The starting design was a 112-residue nanobody (VHH) that found no reliable way to sit on its target, a sugar transferase from Actinomycetes (possibly a single domain of it). Nothing here was measured: all structures and outcomes were computed.

Target sequence: MTLRTDSNRSLRILDLAVVGLTSPGWGPLLAGCALLCRVAQGAPVIFTQERAGLHAEPFTAYKFRTMINDADSYLDDSGAPTRQRVTPTGALLRRTGLDELPQIANVIRGDMSLVGPRPVLPSWVDRFPEGASHPRFRTRPGLTGLAQIAGRNTVLWSERLTLDTRWSDTASVRLYLSTLLRTPLALLRPTVSADRNAHAVDDLQQPA

Starting nanobody: EVQLVESGGGLVQAGGSLRLSCVASGITFSLRKVAWYRQPPGNERDWVATIAGNTIRYADSVKGRFTVSRDNAKNTLYLQMNSLEPEDTATYYCWDRVFSIWGQGTLVTVSS

This is the structural model for those sequences.
Amino acid sequence: MTLRTDSNRSLRILDLAVVGLTSPGWGPLLAGCALLCRVAQGAPVIFTQERAGLHAEPFTAYKFRTMINDADSYLDDSGAPTRQRVTPTGALLRRTGLDELPQIANVIRGDMSLVGPRPVLPSWVDRFPEGASHPRFRTRPGLTGLAQIAGRNTVLWSERLTLDTRWSDTASVRLYLSTLLRTPLALLRPTVSADRNAHAVDDLQQPA
Amino acid sequence: EVQLVESGGGLVQAGGSLRLSCVASGITFSLRKVAWYRQPPGNERDWVATIAGNTIRYADSVKGRFTVSRDNAKNTLYLQMNSLEPEDTATYYCWDRVFSIWGQGTLVTVSS
């Protein structure tokens, strides 16, 4: 096996080990957030979304629902919201990043790693240089990553792609563990969840 | 021990058809995401298709020509390749996403 992703077998084993060892922490938190969503917002608790993963292969990402039911019915013809659609519980989950906690299931299923480039919508793939062949797609997308811990305030997409490429080129057990350890410190900064891909400044060249 | 063994590759004329097989041991395909990839000569591996449960996804370059199926009794994944073109020449691999295990690959050569 000669793909650059072959080095990811040791990182894949590490993903499963870390998820297993940390389950006394994330397990109760997942259950508590699910119960909070169920009580405060009602069913459904889980929202799913298509994302581009390894080699730009699409996968279903899991999240806690953070918007009112029928949220799409409150958009005008331009796609702008006509009212507040994020629930109070949803706002808290988004601010803390806990809305993405169900993506631990994606890590277990092999769609994601704990560390890697943030998964993007499939519609964004063609905006990147080289599209689906961009280096960021050579590794599994991650819950955290070099761009996620570095990005605080507004981060240009070109800068995020540079960090994603660095991860794909230099991924190692050492960098993996370092990124995991830095993630709690990055969460203490106010901007990590606010620097989600949807809010990044799009400085990429548009398709020809 | 998880092992994936591809077979069914060979030489075929353009416009022809070929069926690849991937036999697994140590995992049950019906419960897993398994993918077909291909590596053209001198190039990087490209995603071809994925089956996960009842969902099958194809790369745009092979949609309509390639079909994935699964035989749960034989624990075997199939890739039916129709309307083959010289650009489809590659070593084809199956891959278990959960354990990140590749098979040894099977060479498909499409002559013009």

Residues are numbered sequentially along each chain, not by an antibody scheme. Each step made one mutation in the parent sequence, meaning the best design up to that point.

## Step 1: S100M

With S100M in the binder's CDR3, binding was expected to decrease relative to the parent sequence. A long, nonpolar side chain replaced a small hydroxyl, but neither version docked convincingly, so no contact explained the decline.

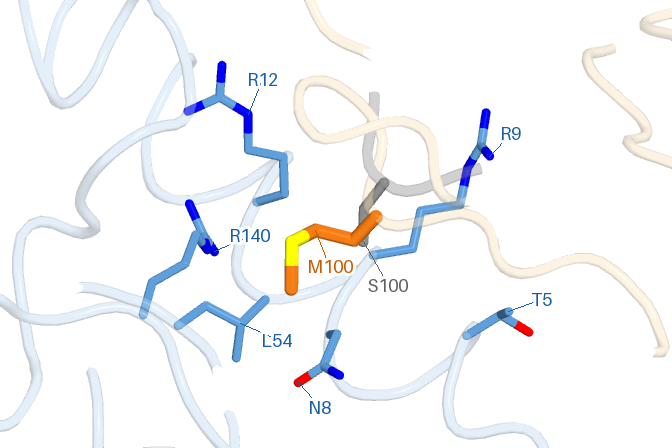
S100M, with the old side chain in gray, the new one in orange and target residues, including N8, R9 and R12, in blue. Throughout, dashed lines are the polar contacts of just the one model drawn; the text follows the consensus of the predictions, so the two can differ.

## Step 2: I101L

After I101L, the nanobody was predicted to bind more loosely. This CDR3 mutation kept the size and hydrophobicity of the side chain while moving its branch point, and the binder's placement stayed uncertain.

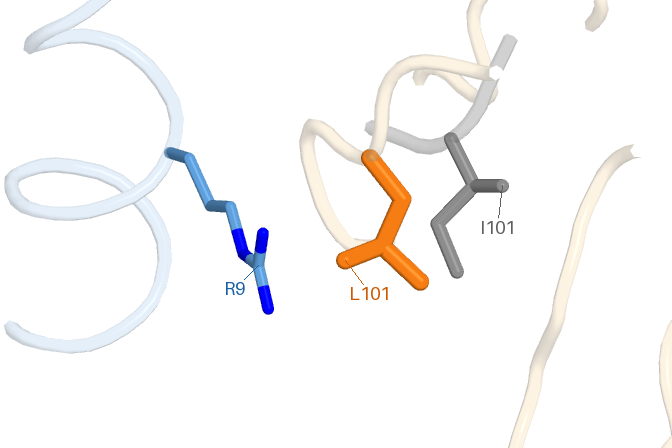
I101L, shown with target R9.

## Step 3: R97H

Predicted affinity after R97H stood below that of the parent sequence. CDR3 traded a long, positive side chain for a shorter, mostly neutral ring, with no dependable pose to show why that mattered.

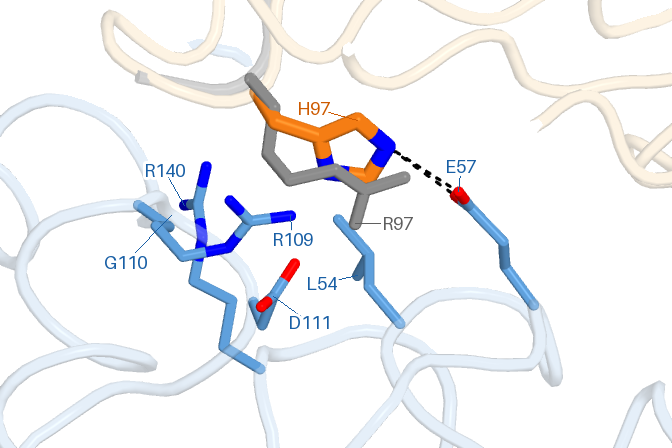
R97H, shown with target residues including E57, D111 and R140.

## Step 4: S100G

Judged against the parent sequence, S100G conferred diminished binding in the prediction. Glycine removed the side chain and may have made CDR3 more flexible, but the complex remained too uncertain to interpret.

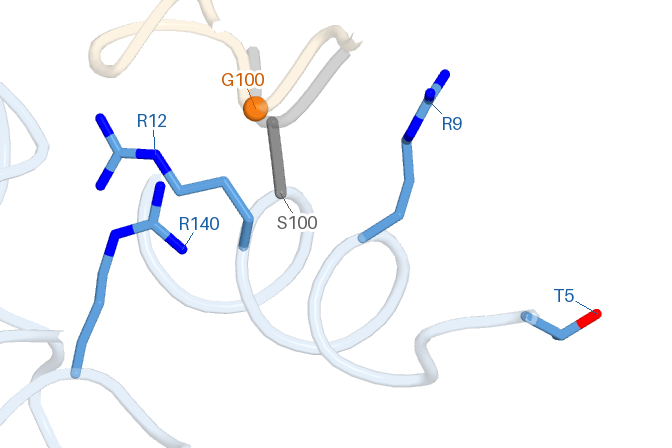
S100G, shown with target T5, R9, R12 and R140.

## Step 5: T50M

The computed effect of T50M was to lower affinity. Methionine took a hydroxyl away from CDR2 and added nonpolar length, and the nanobody still lacked a settled position.

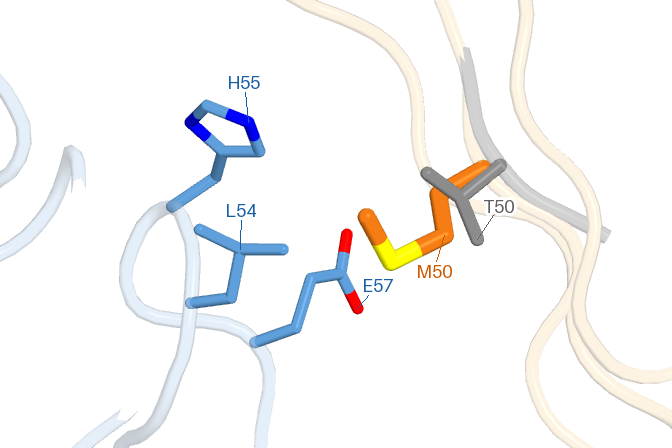
T50M, with the old binder laid onto the new pose, shown with target L54, H55 and E57.

## Step 6: T50Y

The modelled interface with T50Y was likely worse than that of the parent sequence. Tyrosine offered a hydroxyl at the same CDR2 position, on a much bulkier side chain, and it too produced no clear binding mode.

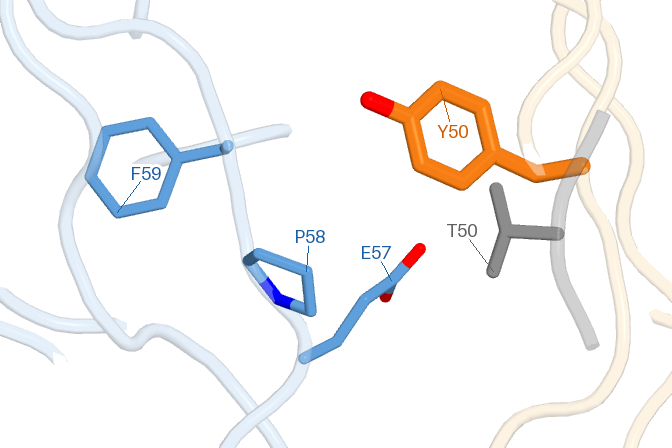
T50Y, shown with target E57, P58 and F59.

## Step 7: R97L

Once R97L was introduced, binding was expected to fall below that of the parent sequence. Leucine removed a positive charge from CDR3, although there were no trustworthy contacts to tie the result to.

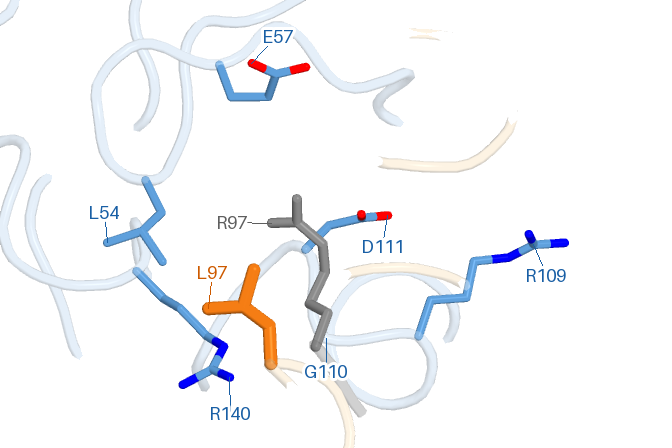
R97L, shown with target residues including E57, R109 and D111.

## Step 8: V98S

After V98S, the binder was predicted to hold the target less tightly. A small polar residue replaced a branched hydrophobic one in CDR3, and the docking stayed unresolved. The starting design remained the parent sequence.

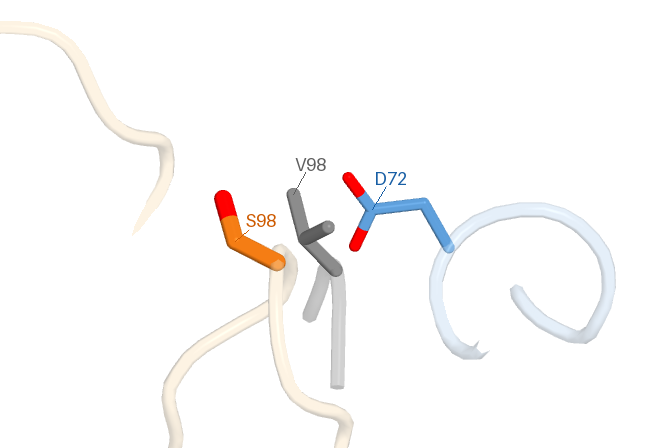
V98S, with the old binder laid onto the new pose, shown with target D72.

## Step 9: F99L

Modelled affinity after F99L stood above that of the parent sequence. The nanobody now took up a defined position, with the backbone of L99 in CDR3 hydrogen bonding to R9 in a target helix.

Because that bond used the main chain, it did not directly explain the preference for leucine. Perhaps removing the rigid aromatic ring let the loop settle against the target. F99L was carried forward.

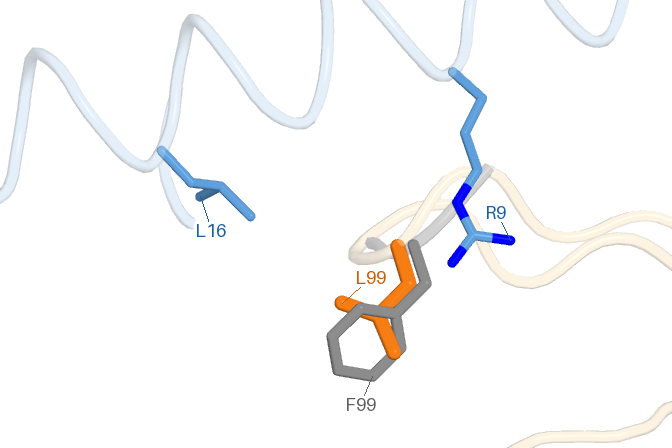
F99L, shown with target R9 and L16.

## Step 10: A52D

Judged against the parent sequence, A52D conferred greatly improved predicted binding. Alanine at this CDR2 position had made no consistent contact, whereas aspartate formed a salt bridge with R109 in a target helix. The framework also gained hydrogen bonds, from binder Y37 to the backbone of target L54 and from the backbone of binder R45 to target H55.

The new charge pair plausibly anchored CDR2 and helped seat the framework as well. A52D joined F99L in the parent sequence.

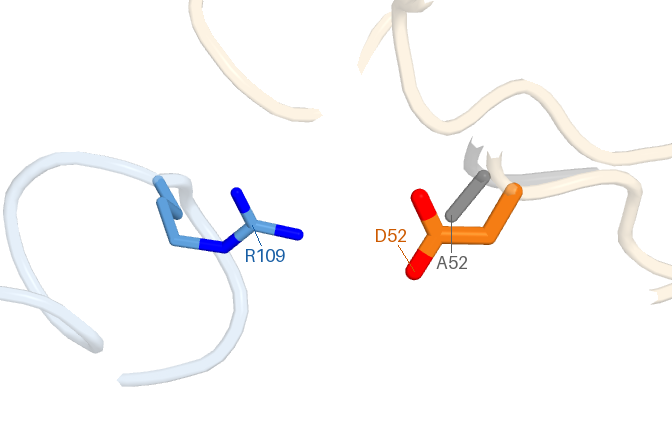
A52D, shown with target R109.

## Step 11: R97Y

What R97Y did was lower the predicted affinity. In CDR3, R97 had formed salt bridges with target E57 and D111 while resting against target R109 and G110. Tyrosine kept the backbone hydrogen bond to target R140, but its side chain lay against target L54 and hydrogen bonded to E57.

The pose shifted. Binder Y37 exchanged its hydrogen bonds to target L54 and E57 for one to H55, and binder R45 lost its bond to H55. Binder W47 and T50 gained packing against target H55 and E57, respectively. These new contacts apparently could not make up for the salt bridges, and R97 stayed.

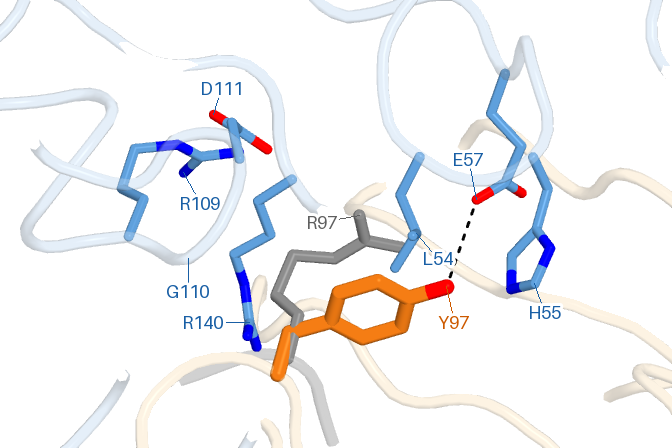
R97Y, shown with target residues including L54, E57, D111 and R140.

## Step 12: T50V

With T50V, the computed interface was likely poorer than that of the parent sequence. Binder T50 had hydrogen bonded to E57 on a target strand, while valine only rested against it. Binder Y37 also lost its bond to the backbone of target L54. Since valine has nearly the shape of threonine, the comparison pointed to the hydroxyl as the useful feature beside this carboxylate. T50 was retained.

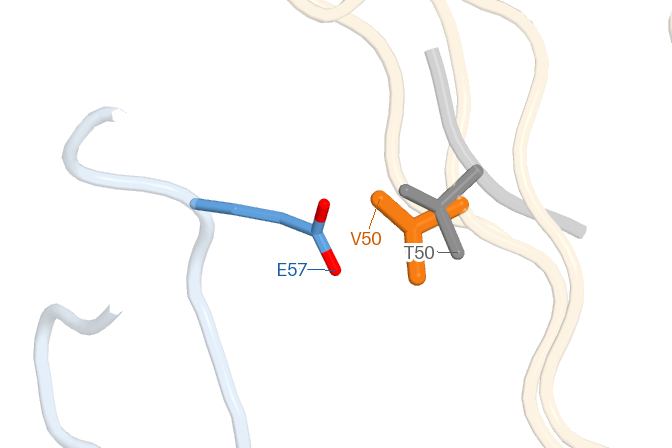
T50V, shown with target E57.

## Step 13: K33H

For the K33H variant, binding was expected to decrease relative to the parent sequence. The CDR1 lysine had made a salt bridge with D111 in a target loop, and histidine instead hydrogen bonded to target R109. The framework bonds from Y37 to target L54 and from R45 to target H55 disappeared too. A shorter, largely uncharged side chain seemed a poor substitute for that charge pair, and K33 was kept.

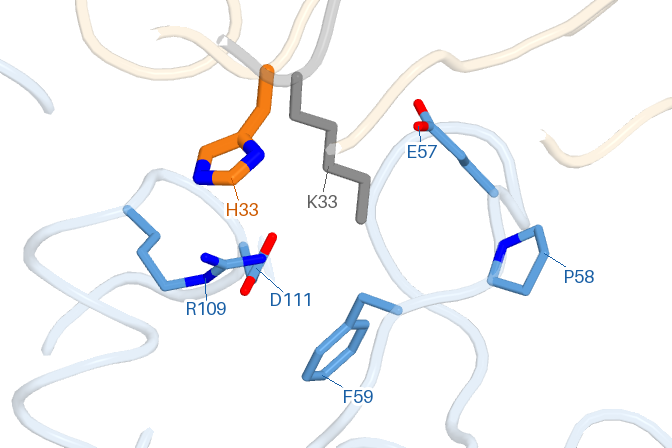
K33H, shown with target residues including E57, R109 and D111.

## Step 14: R97G

After R97G, the nanobody was predicted to bind more weakly. The backbone hydrogen bond to target R140 survived, but the arginine's packing and its salt bridges to target E57 and D111 were gone. Binder Y37 lost its bond to target L54, and binder W95 lost contact with target R140.

Binder K33 now paired with target E57, and binder T50 packed against that residue, while binder D52 came close to the like-charged target D111. This suggested that R97 both gripped the acidic patch and offset the negative charge gathered there. The mutation was dropped.

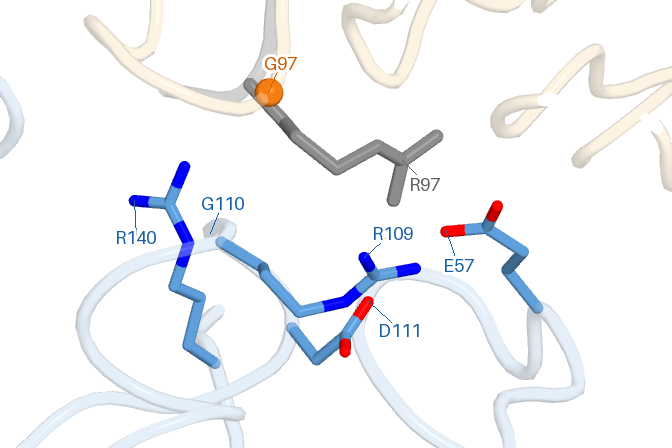
R97G, shown with target E57, R109, G110, D111 and R140.

## Step 15: V98D

Computed affinity after V98D stood far below that of the parent sequence. The backbone of V98 in CDR3 had hydrogen bonded to target R12, and with aspartate the binder no longer had a credible pose. That main-chain contact did not account for so large a loss. One possibility was that a carboxylate, which is costly to strip of water, disturbed the seating of the loop. V98 remained.

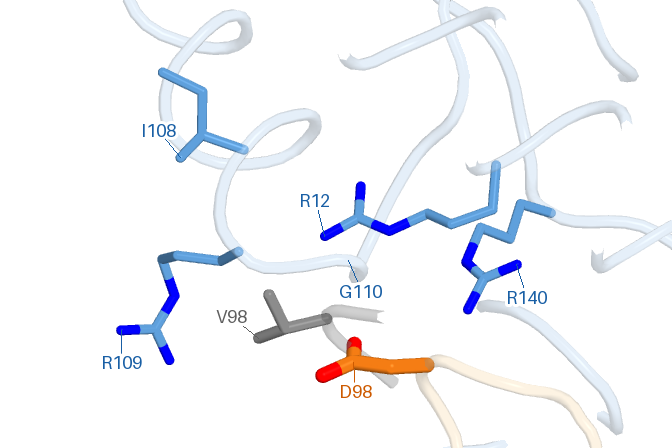
V98D, shown with target residues including R12, I108 and R140.

## Step 16: D52E

Compared with the parent sequence, D52E conferred essentially no change in predicted binding. Glutamate preserved the salt bridge from CDR2 to target R109, whose flexible side chain presumably accommodated the extra methylene. Charge appeared to matter more than exact reach, and the parent sequence kept D52.

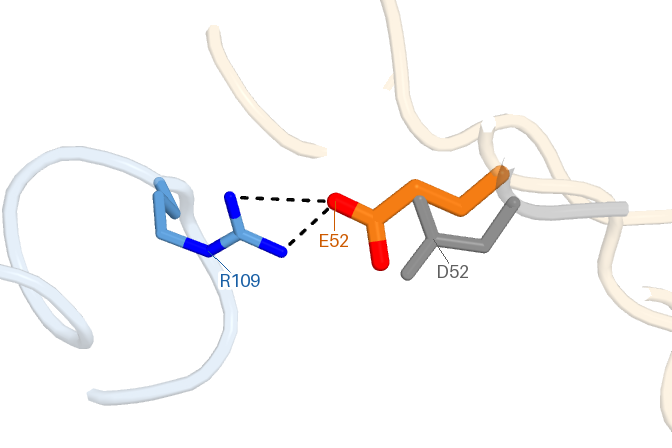
D52E, shown with target R109.

## Step 17: S100R

The predicted effect of S100R was to lower affinity sharply. Serine in CDR3 had lain against target R12, and with arginine the nanobody lost its defined placement. A bulky positive side chain may have been crowded or repelled by that target arginine, though the variant offered no reliable contacts to confirm this. It was discarded.

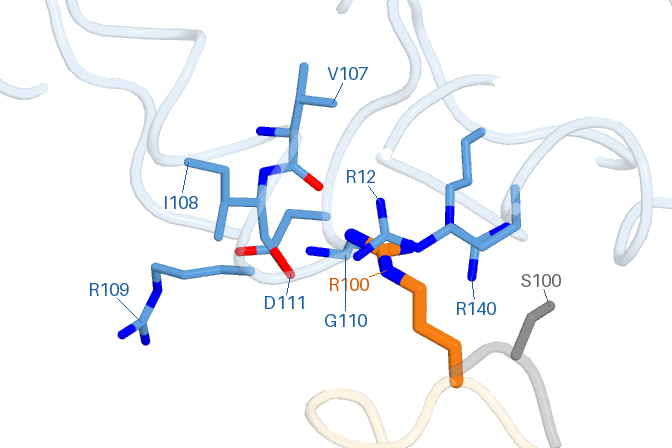
S100R, with the variant laid onto the earlier design's pose, shown with target residues including R12, R109 and R140.

## Step 18: S100D

The modelled interface with S100D was likely better than that of the parent sequence. The pose shifted, and where serine had touched target R12, aspartate hydrogen bonded to target N8 and H55 and packed against L54. Binder Y37 gave up its bonds to target L54 and E57 for one to the backbone of H55, while binder R45 lost its bond to H55. Binder K33 came to rest against target R109, bringing like charges together.

D100 formed no salt bridge, so the gain more plausibly came from a short hydrogen-bond acceptor fitting this polar site, along with the rearrangement around it. S100D was kept.

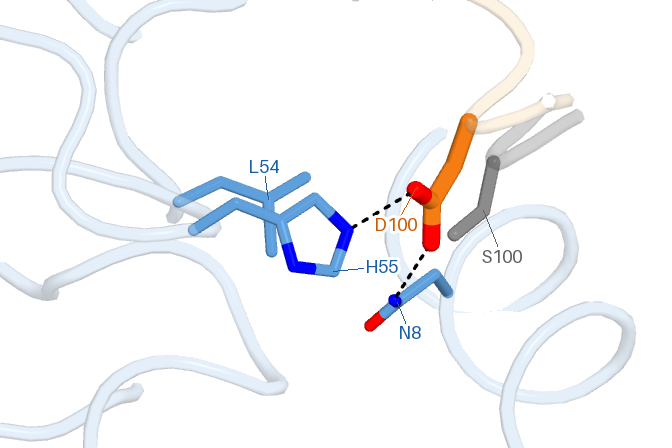
S100D, with the old binder laid onto the new pose, shown with target N8, L54 and H55.

## The resulting design

The best design overall was A52D/F99L/S100D. It was predicted to bind far better than the starting nanobody, and its interface was modelled with confidence.

Final sequence: EVQLVESGGGLVQAGGSLRLSCVASGITFSLRKVAWYRQPPGNERDWVATIDGNTIRYADSVKGRFTVSRDNAKNTLYLQMNSLEPEDTATYYCWDRVLDIWGQGTLVTVSS

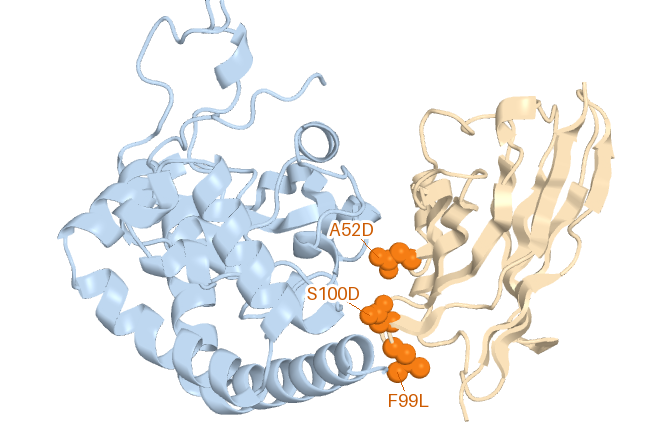
The whole final complex, with the target in pale blue, the binder in pale orange and the side chains of A52D/F99L/S100D as orange spheres.

## What this target wants from a binder

The predictions favored complementary charges across the patch formed by target E57, R109 and D111. Binder position 52 was best served by an acid facing R109, with aspartate and glutamate about equal. Position 97 favored arginine, which bridged to both E57 and D111. Position 50 favored threonine, whose small hydroxyl-bearing side chain bonded to E57. Lysine was preferred to histidine at position 33, although its salt bridge was absent from the final pose.

Further along CDR3, the favored residues were valine at 98, leucine at 99 and aspartate at 100. In the final complex, the first two made backbone hydrogen bonds to target R140 and R9, respectively, and the aspartate bonded to target N8 and H55. The binder's aromatic Y37, W47, W95 and W102 covered the target stretch from L54 to P58, while binder R57 met target F59 and T60 and binder E44 touched target S133. None of these supporting positions was varied.

The predictions argued against replacing binder R97 with histidine, leucine, tyrosine or glycine, and against a nonpolar or bulky residue at 50. Methionine and glycine at 100, serine at 98 and leucine at 101 also fared worse, though only the undocked starting design was tested with them. Most strongly disfavored were aspartate at 98 and arginine at 100, each of which cost the binder its pose. Charge was therefore favored only in particular places: an aspartate that improved predicted binding at 100 greatly weakened it two residues away.